# Side-chain replacements in a minibinder against a bacterial DUF5615 protein

This site on a bacterial DUF5615 domain-containing protein poses a mixed chemical problem. Arginines and acidic residues lie beside loops bearing aromatic rings and prolines, so a binder must accommodate charges of both signs while covering nonpolar surface.

Target sequence: MRFLANENFPLMSVRYLRSAGYDVAYGSEDAPGAEDSEVLTRAVREGRIILTFDRDYGELIYRLRMPSPVGVVYFRYFPATPEEPAEDLLRLLSIESISLEGSFTVVERTQLRQRPLP

Starting 67-residue minibinder: SKKEKEIAKLDKQIDALMEESQEAAKKEGFNPFTNPADKAKKPGLFKKYETQLDSLEKQLDKIEAAQ

All structures and effects on binding are computational judgments of a modelled interface, not measurements.

Initially, binder helix 1 crosses target Arg55 and Arg76, the following loop and helix 2 meet target Asn8 and Phe78 to Pro82, and helix 3 runs from target Phe78 to Glu108 and Arg113. Each variant makes replacements in the current lead, the best binder design up to that point.

## The binder loop and its flanking helices

Replacing Phe33 with Leu, Pro36 with Leu and Glu64 with Tyr gives a poorer predicted binder than the starting design. Originally, Phe33 and Pro36 cover the target's aromatic and proline-rich patch, while Glu64 forms a salt bridge with target Arg113. The variant cannot be placed reliably, and the effects of its replacements cannot be separated.

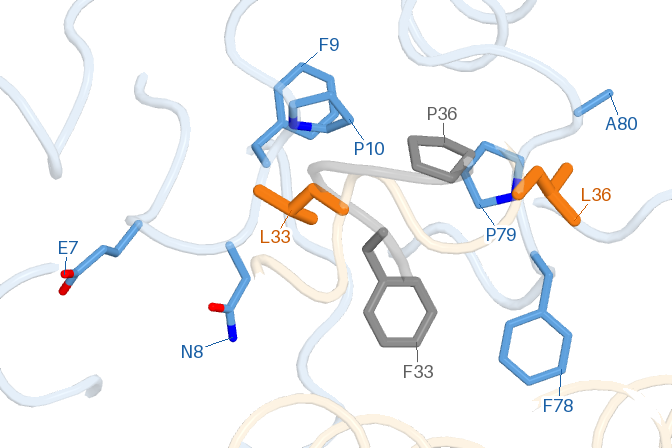
Phe33 to Leu and Pro36 to Leu near target Asn8, Phe78 and Pro79, with old side chains gray, new ones orange and target residues blue. Only one of the repeated predictions is pictured each time, with dashes for its possible hydrogen bonds; only those that persist from model to model count as bonds in the text.

The variant with Thr34 to Ala, Glu57 to Gln and Asp61 to Glu ranks higher and becomes the current lead. In the loop, Ala34 makes a backbone-to-backbone hydrogen bond with target Asn8. On helix 3, neutral Gln57 hydrogen-bonds to target Glu108 and the backbone of target Arg76, while Glu61 rests against target Gln111, giving up the aspartate's salt bridge to target Arg113. Both original acids sit near target Glu108, so reduced repulsion may contribute, although no replacement is tested alone.

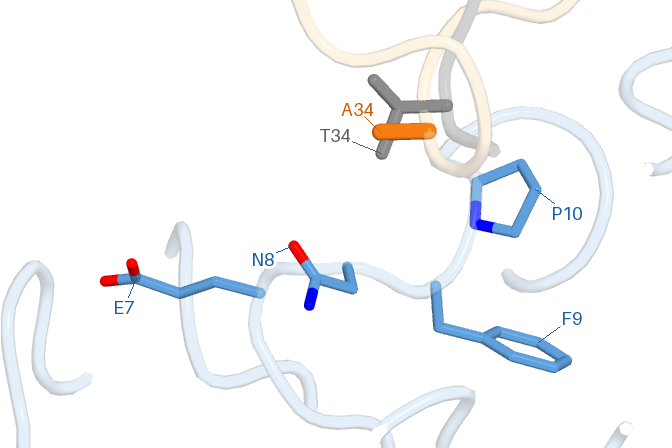
Thr34 to Ala beside target Glu7, Asn8, Phe9 and Pro10.

Combining Asp11 to Leu, Glu19 to Asp and Ser21 to Gln on helix 1 ranks far lower. In the current lead, Asp11 pairs with target Arg76 and Arg113, Glu19 pairs with target Arg55, and Ser21 touches target Phe78. No dependable binding geometry emerges; lost charge, shorter reach and crowding are all possible causes.

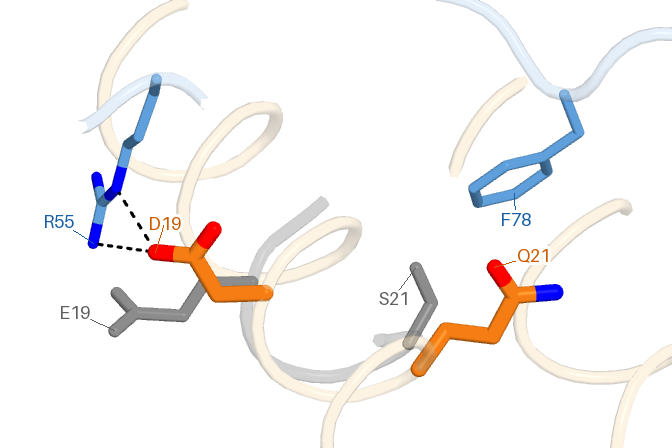
Glu19 to Asp and Ser21 to Gln with target Arg55 and Phe78.

## Around the target's Phe78 loop

With Asn31 to His, Phe46 to Leu and Leu53 to Met, the design underperforms in silico. His31 retains the loop's hydrogen bond to target Asn8, and Met53 on helix 3 still meets target Phe78, but Leu46 loses the phenylalanine's contact with that ring. Binder Gln22 and Lys39 also lose hydrogen bonds to the target backbone, suggesting a disturbance beyond the replaced positions.

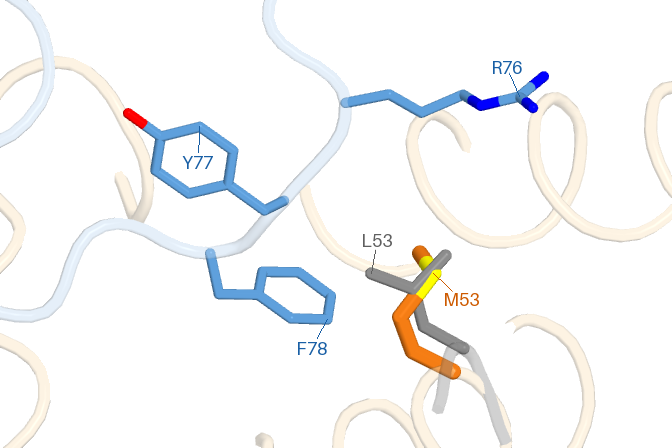
Leu53 to Met beside target Arg76, Tyr77 and Phe78.

Lys39 to Tyr, alone on helix 2, yields a far poorer predicted binder. The lysine donates a hydrogen bond to the backbone of target Pro79. The tyrosine instead lies against target Phe78, which loses contact with binder Phe46. The new ring appears to compete with existing packing while sacrificing a polar anchor.

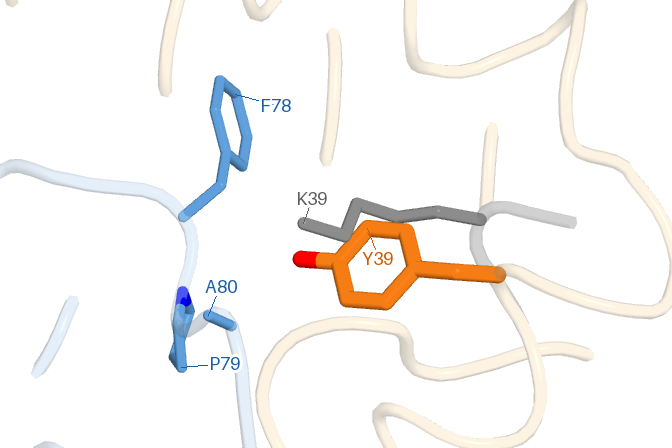
Lys39 to Tyr near target Phe78, Pro79 and Ala80.

Pro36 to Tyr, in the same helix, also ranks far lower. The compact proline fits along target Pro79, Ala80, Thr81 and Pro82, whereas tyrosine meets only target Phe78 and Ala80. The backbone hydrogen bond from binder Ala34 to target Asn8 disappears too, so the larger ring probably unsettles the adjoining loop.

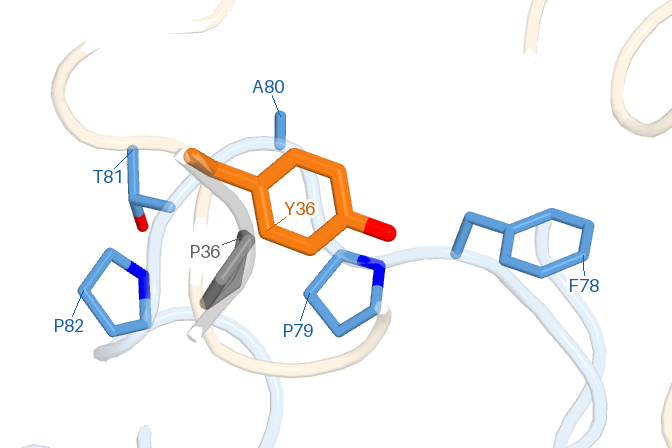
Pro36 to Tyr along the target segment from Phe78 to Pro82.

A variant carrying Ile14 to Lys, Gln22 to Tyr and Pro36 to Met greatly underperforms in silico. Its position on the target is uncertain. Lysine puts positive charge where isoleucine touches target Arg76, tyrosine removes an amide bonded to target Phe53 and Asp54, and methionine lacks proline's rigidity. Any of these could be costly.

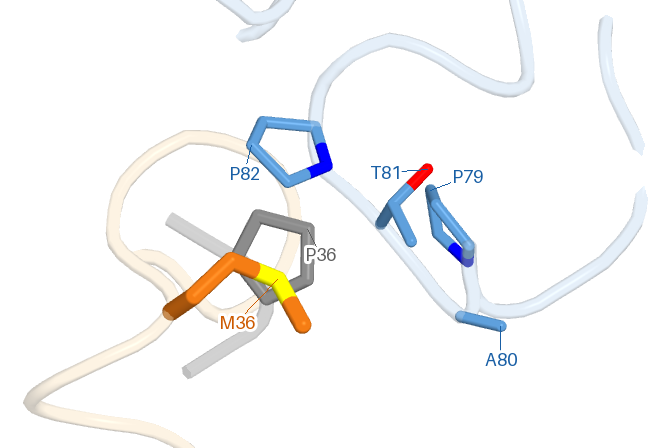
Pro36 to Met near target Pro79, Ala80, Thr81 and Pro82.

## The target's arginines and neighbouring aromatic patch

Ile14 to Leu on helix 1 produces a better predicted binder and is carried forward. Both isomers lie against target Arg76, but neighbouring binder Asp15 now also presses against target Tyr74. Moving the side-chain branch away from the backbone may ease the local fit, and leucine generally suits a helix better.

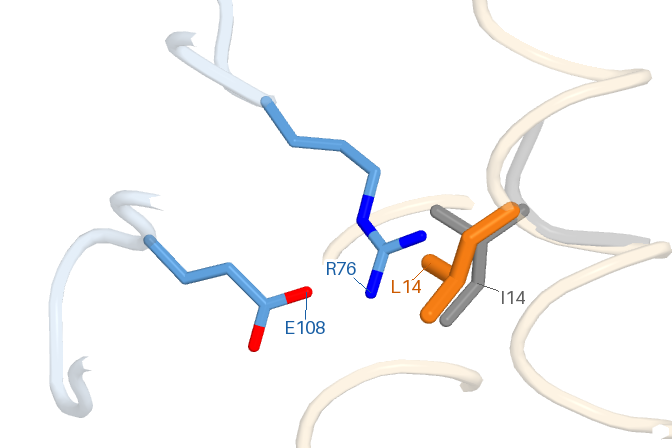
Ile14 to Leu with target Arg76 and Glu108.

Phe33 to Tyr ranks far lower than this new lead. Either loop residue contacts target Phe53 and Phe78, and the only loss is the packing between binder Asp15 and target Tyr74. The contacts hardly explain so large a drop, though a hydroxyl buried without a partner could.

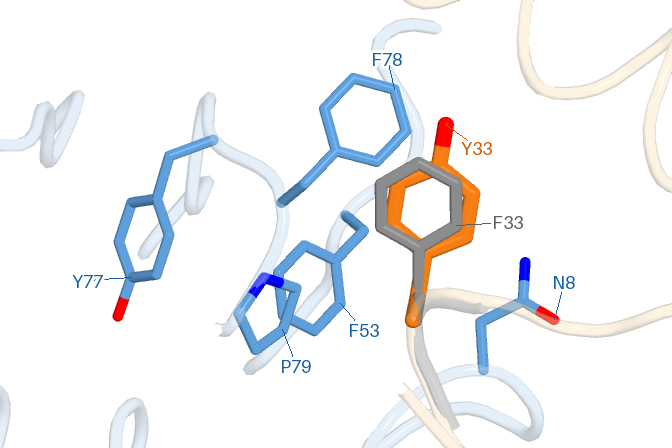
Phe33 to Tyr among target Asn8, Phe53, Tyr77, Phe78 and Pro79.

Changing Asp15 to Gln makes a much poorer predicted binder. This helix 1 aspartate touches target Arg55, hydrogen-bonds to target Tyr74 and forms a salt bridge with target Arg76. With glutamine, no convincing complex is modelled, which suggests that a longer, neutral amide cannot stand in for a short carboxylate between the arginines.

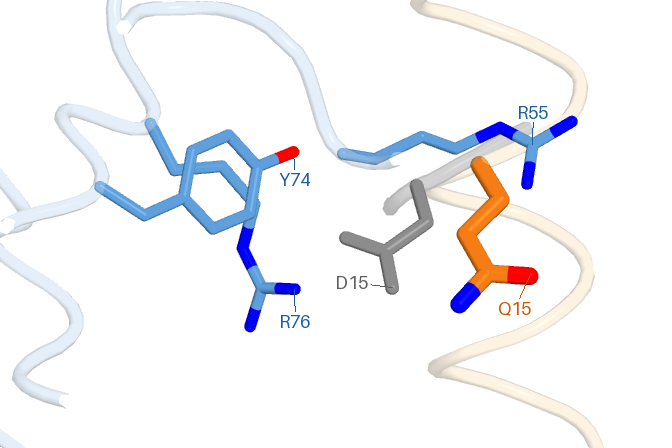
Asp15 to Gln beside target Arg55, Tyr74 and Arg76.

Together, Asp11 to Tyr, Pro36 to Val and Glu61 to Thr rank far lower. They remove the acid paired with target Arg76 and Arg113, the proline fitted to the target loop, and the glutamate now hydrogen-bonded to target Thr110. The resulting placement is too uncertain to show what the new side chains do.

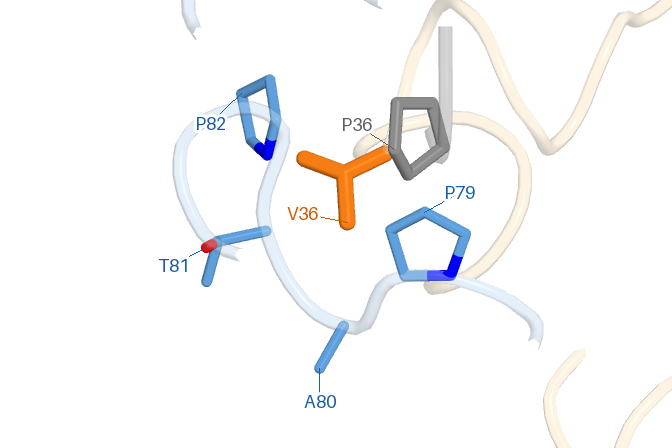
Pro36 to Val near target Pro79, Ala80, Thr81 and Pro82.

The set of Ser21 to Asn, Gln22 to Asn and Phe33 to Leu underperforms in silico by a wide margin. The original residues engage target Phe53, Asp54 and Phe78, and the variant finds no trustworthy docking position. A shorter amide at position 22 may miss its partners and leucine may cover the rings less well, but neither effect is isolated.

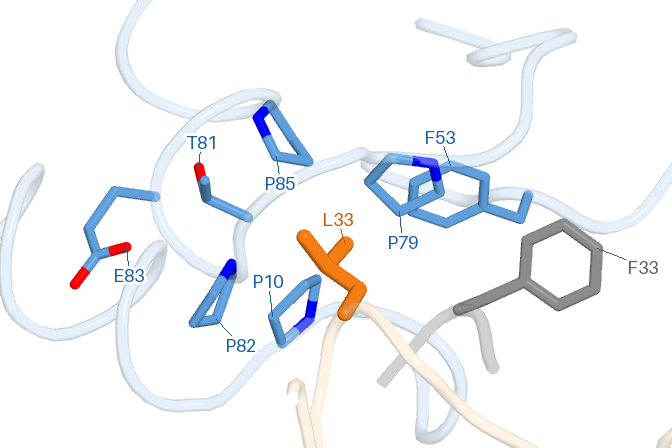
Phe33 to Leu, with the variant laid onto the earlier design's pose, near target Pro10, Phe53, Pro79 and Pro82.

Pairing Gln22 to His with Leu53 to Phe gives a far poorer predicted binder. His22 keeps the hydrogen bond to target Asp54 but loses the one to the backbone of target Phe53. The new helix 3 phenylalanine reaches target Arg76 as well as Tyr77 and Phe78, while binder Gln57 releases the backbone of that arginine. Added packing apparently fails to compensate for lost backbone hydrogen bonds.

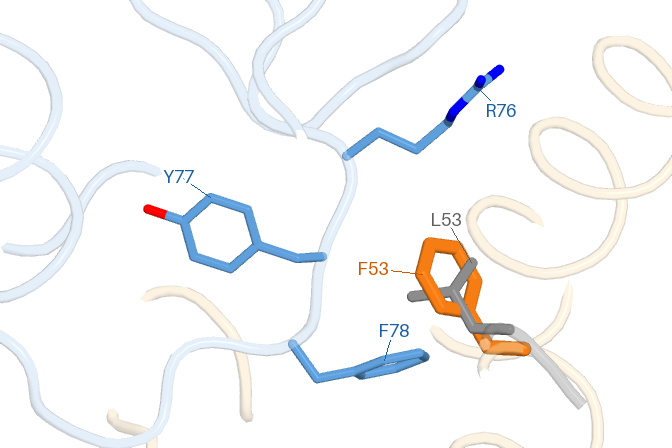
Binder Leu53 to Phe beside target Arg76, Tyr77 and Phe78.

The design ranks far lower with Met18 to Gly, Glu19 to Arg and Glu64 to Asp. Glycine gives up the methionine's contact with target Arg76 and may weaken helix 1. Arg19 sets a positive charge beside target Arg55 in place of a salt bridge, and the shorter Asp64 only grazes target Gln111 and Arg113, losing the ion pair with the latter. Each replacement is plausibly harmful.

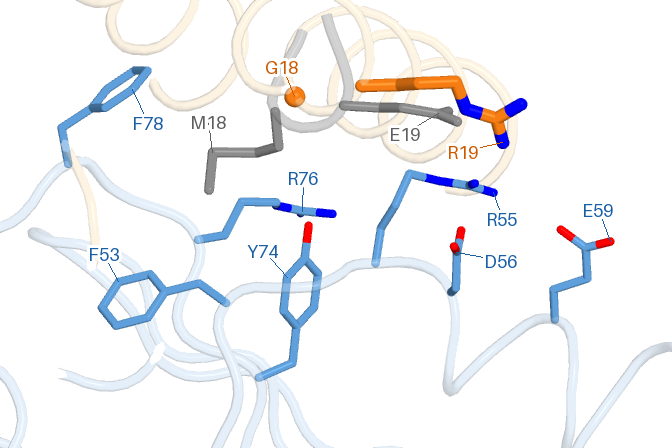
Met18 to Gly and Glu19 to Arg near target Phe53, Arg55, Asp56 and Arg76.

## Binder positions around and within the contact surface

Ala24 to Ile outperforms the current lead in silico and is retained. Neither residue at this helix 1 position holds a lasting contact with the target. Elsewhere, binder Met18 gains packing against target Phe78, and binder Asp15 loses packing against target Tyr74. These shifts offer no clear explanation; better packing within the binder is one possibility.

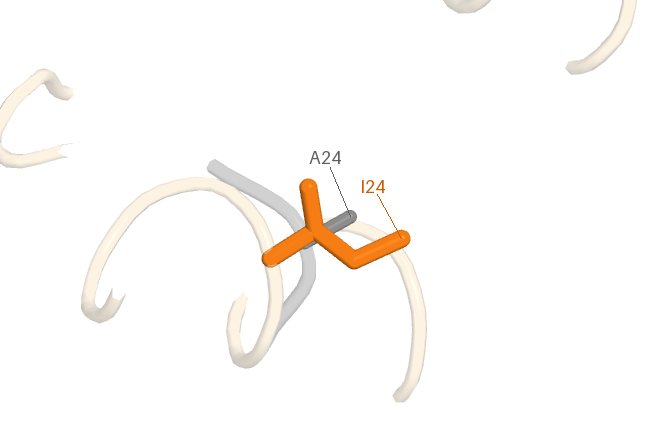
Ala24 to Ile, with no target residue close enough to be drawn.

Phe30 to Leu in the loop, together with Gly44 to Lys on helix 3, ranks higher, and both are kept. Neither position consistently touches the target before or after. Binder Pro32 and Lys39 take over from Met18 and Phe46 against target Phe78. The benefit is probably indirect, perhaps from a reseated loop or a helix steadied by removing glycine.

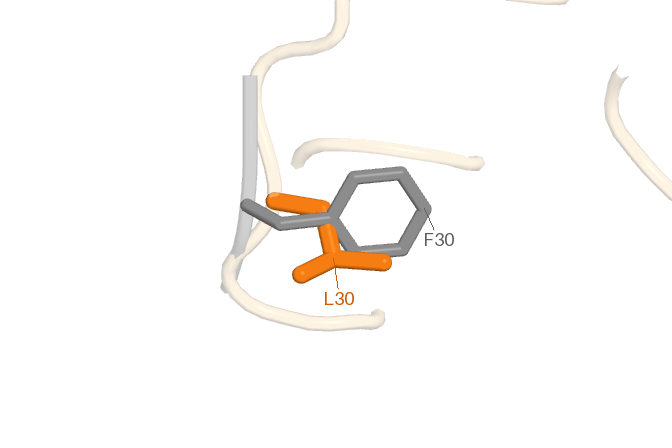
Phe30 to Leu, with no target residue near enough to show.

A variant with Asp11 to Phe, Pro32 to Ile and Gln57 to Met is a poorer predicted binder. Phe11 leans on target Arg113 but forfeits the salt bridges to it and to target Arg76. Met57 still touches target Glu108 without the glutamine's hydrogen bonds, and Ile32 preserves contact with target Phe78. The loss of polar pairing is a likely cause.

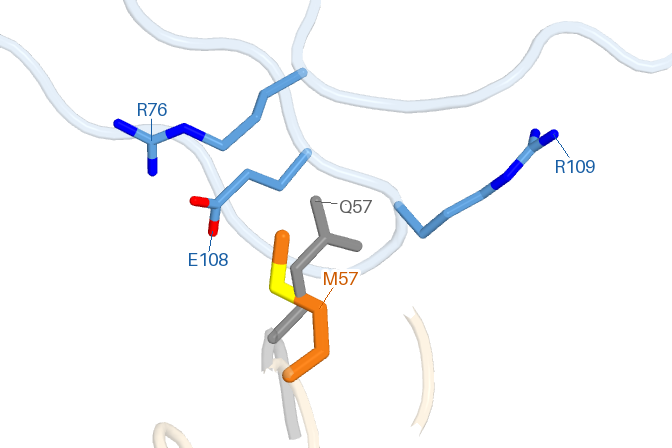
Gln57 to Met near target Arg76, Glu108 and Arg109.

## The interface as a whole

The best design carries Ile14 to Leu, Ala24 to Ile, Phe30 to Leu, Thr34 to Ala, Gly44 to Lys, Glu57 to Gln and Asp61 to Glu. It ranks far higher than the starting design, and its interface is predicted with confidence.

Final sequence: SKKEKEIAKLDKQLDALMEESQEIAKKEGLNPFANPADKAKKPKLFKKYETQLDSLQKQLEKIEAAQ

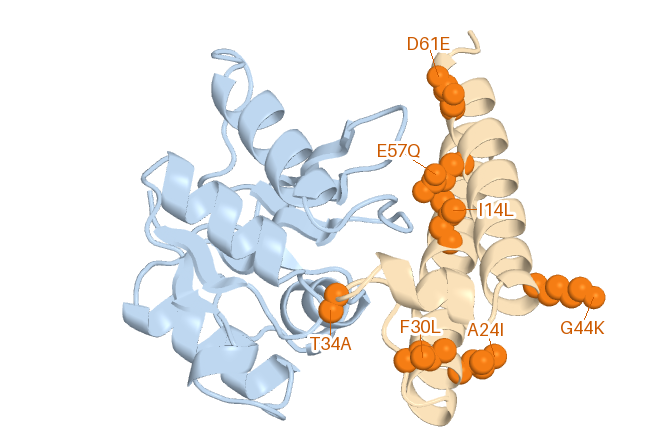
The final complex, with the target pale blue, the binder pale orange and side chains that differ from the start as orange spheres.

Against the target's arginines, the predictions favor acids at binder positions 11, 15 and 19, with the most direct evidence for Asp15, alongside nonpolar Leu14 and Met18. At the aromatic and proline-rich patch, they favor binder Phe33 without a hydroxyl, a compact Pro36, and Lys39 as a hydrogen-bond donor to the target backbone. Support for binder Gln22, a small Ala34 and a neutral Gln57 facing target Glu108 comes only from combined replacements. Outside the contact surface, Ile24 and the pairing of Leu30 with Lys44 are also favored.

The predictions disfavor tyrosine at binder positions 33, 36 and 39, and variants that strip acids from beside the target's arginines or trade hydrogen bonds for bulk. Overall, they favor matched charges and preserved hydrogen bonds to the target backbone around a close nonpolar fit to target Phe78.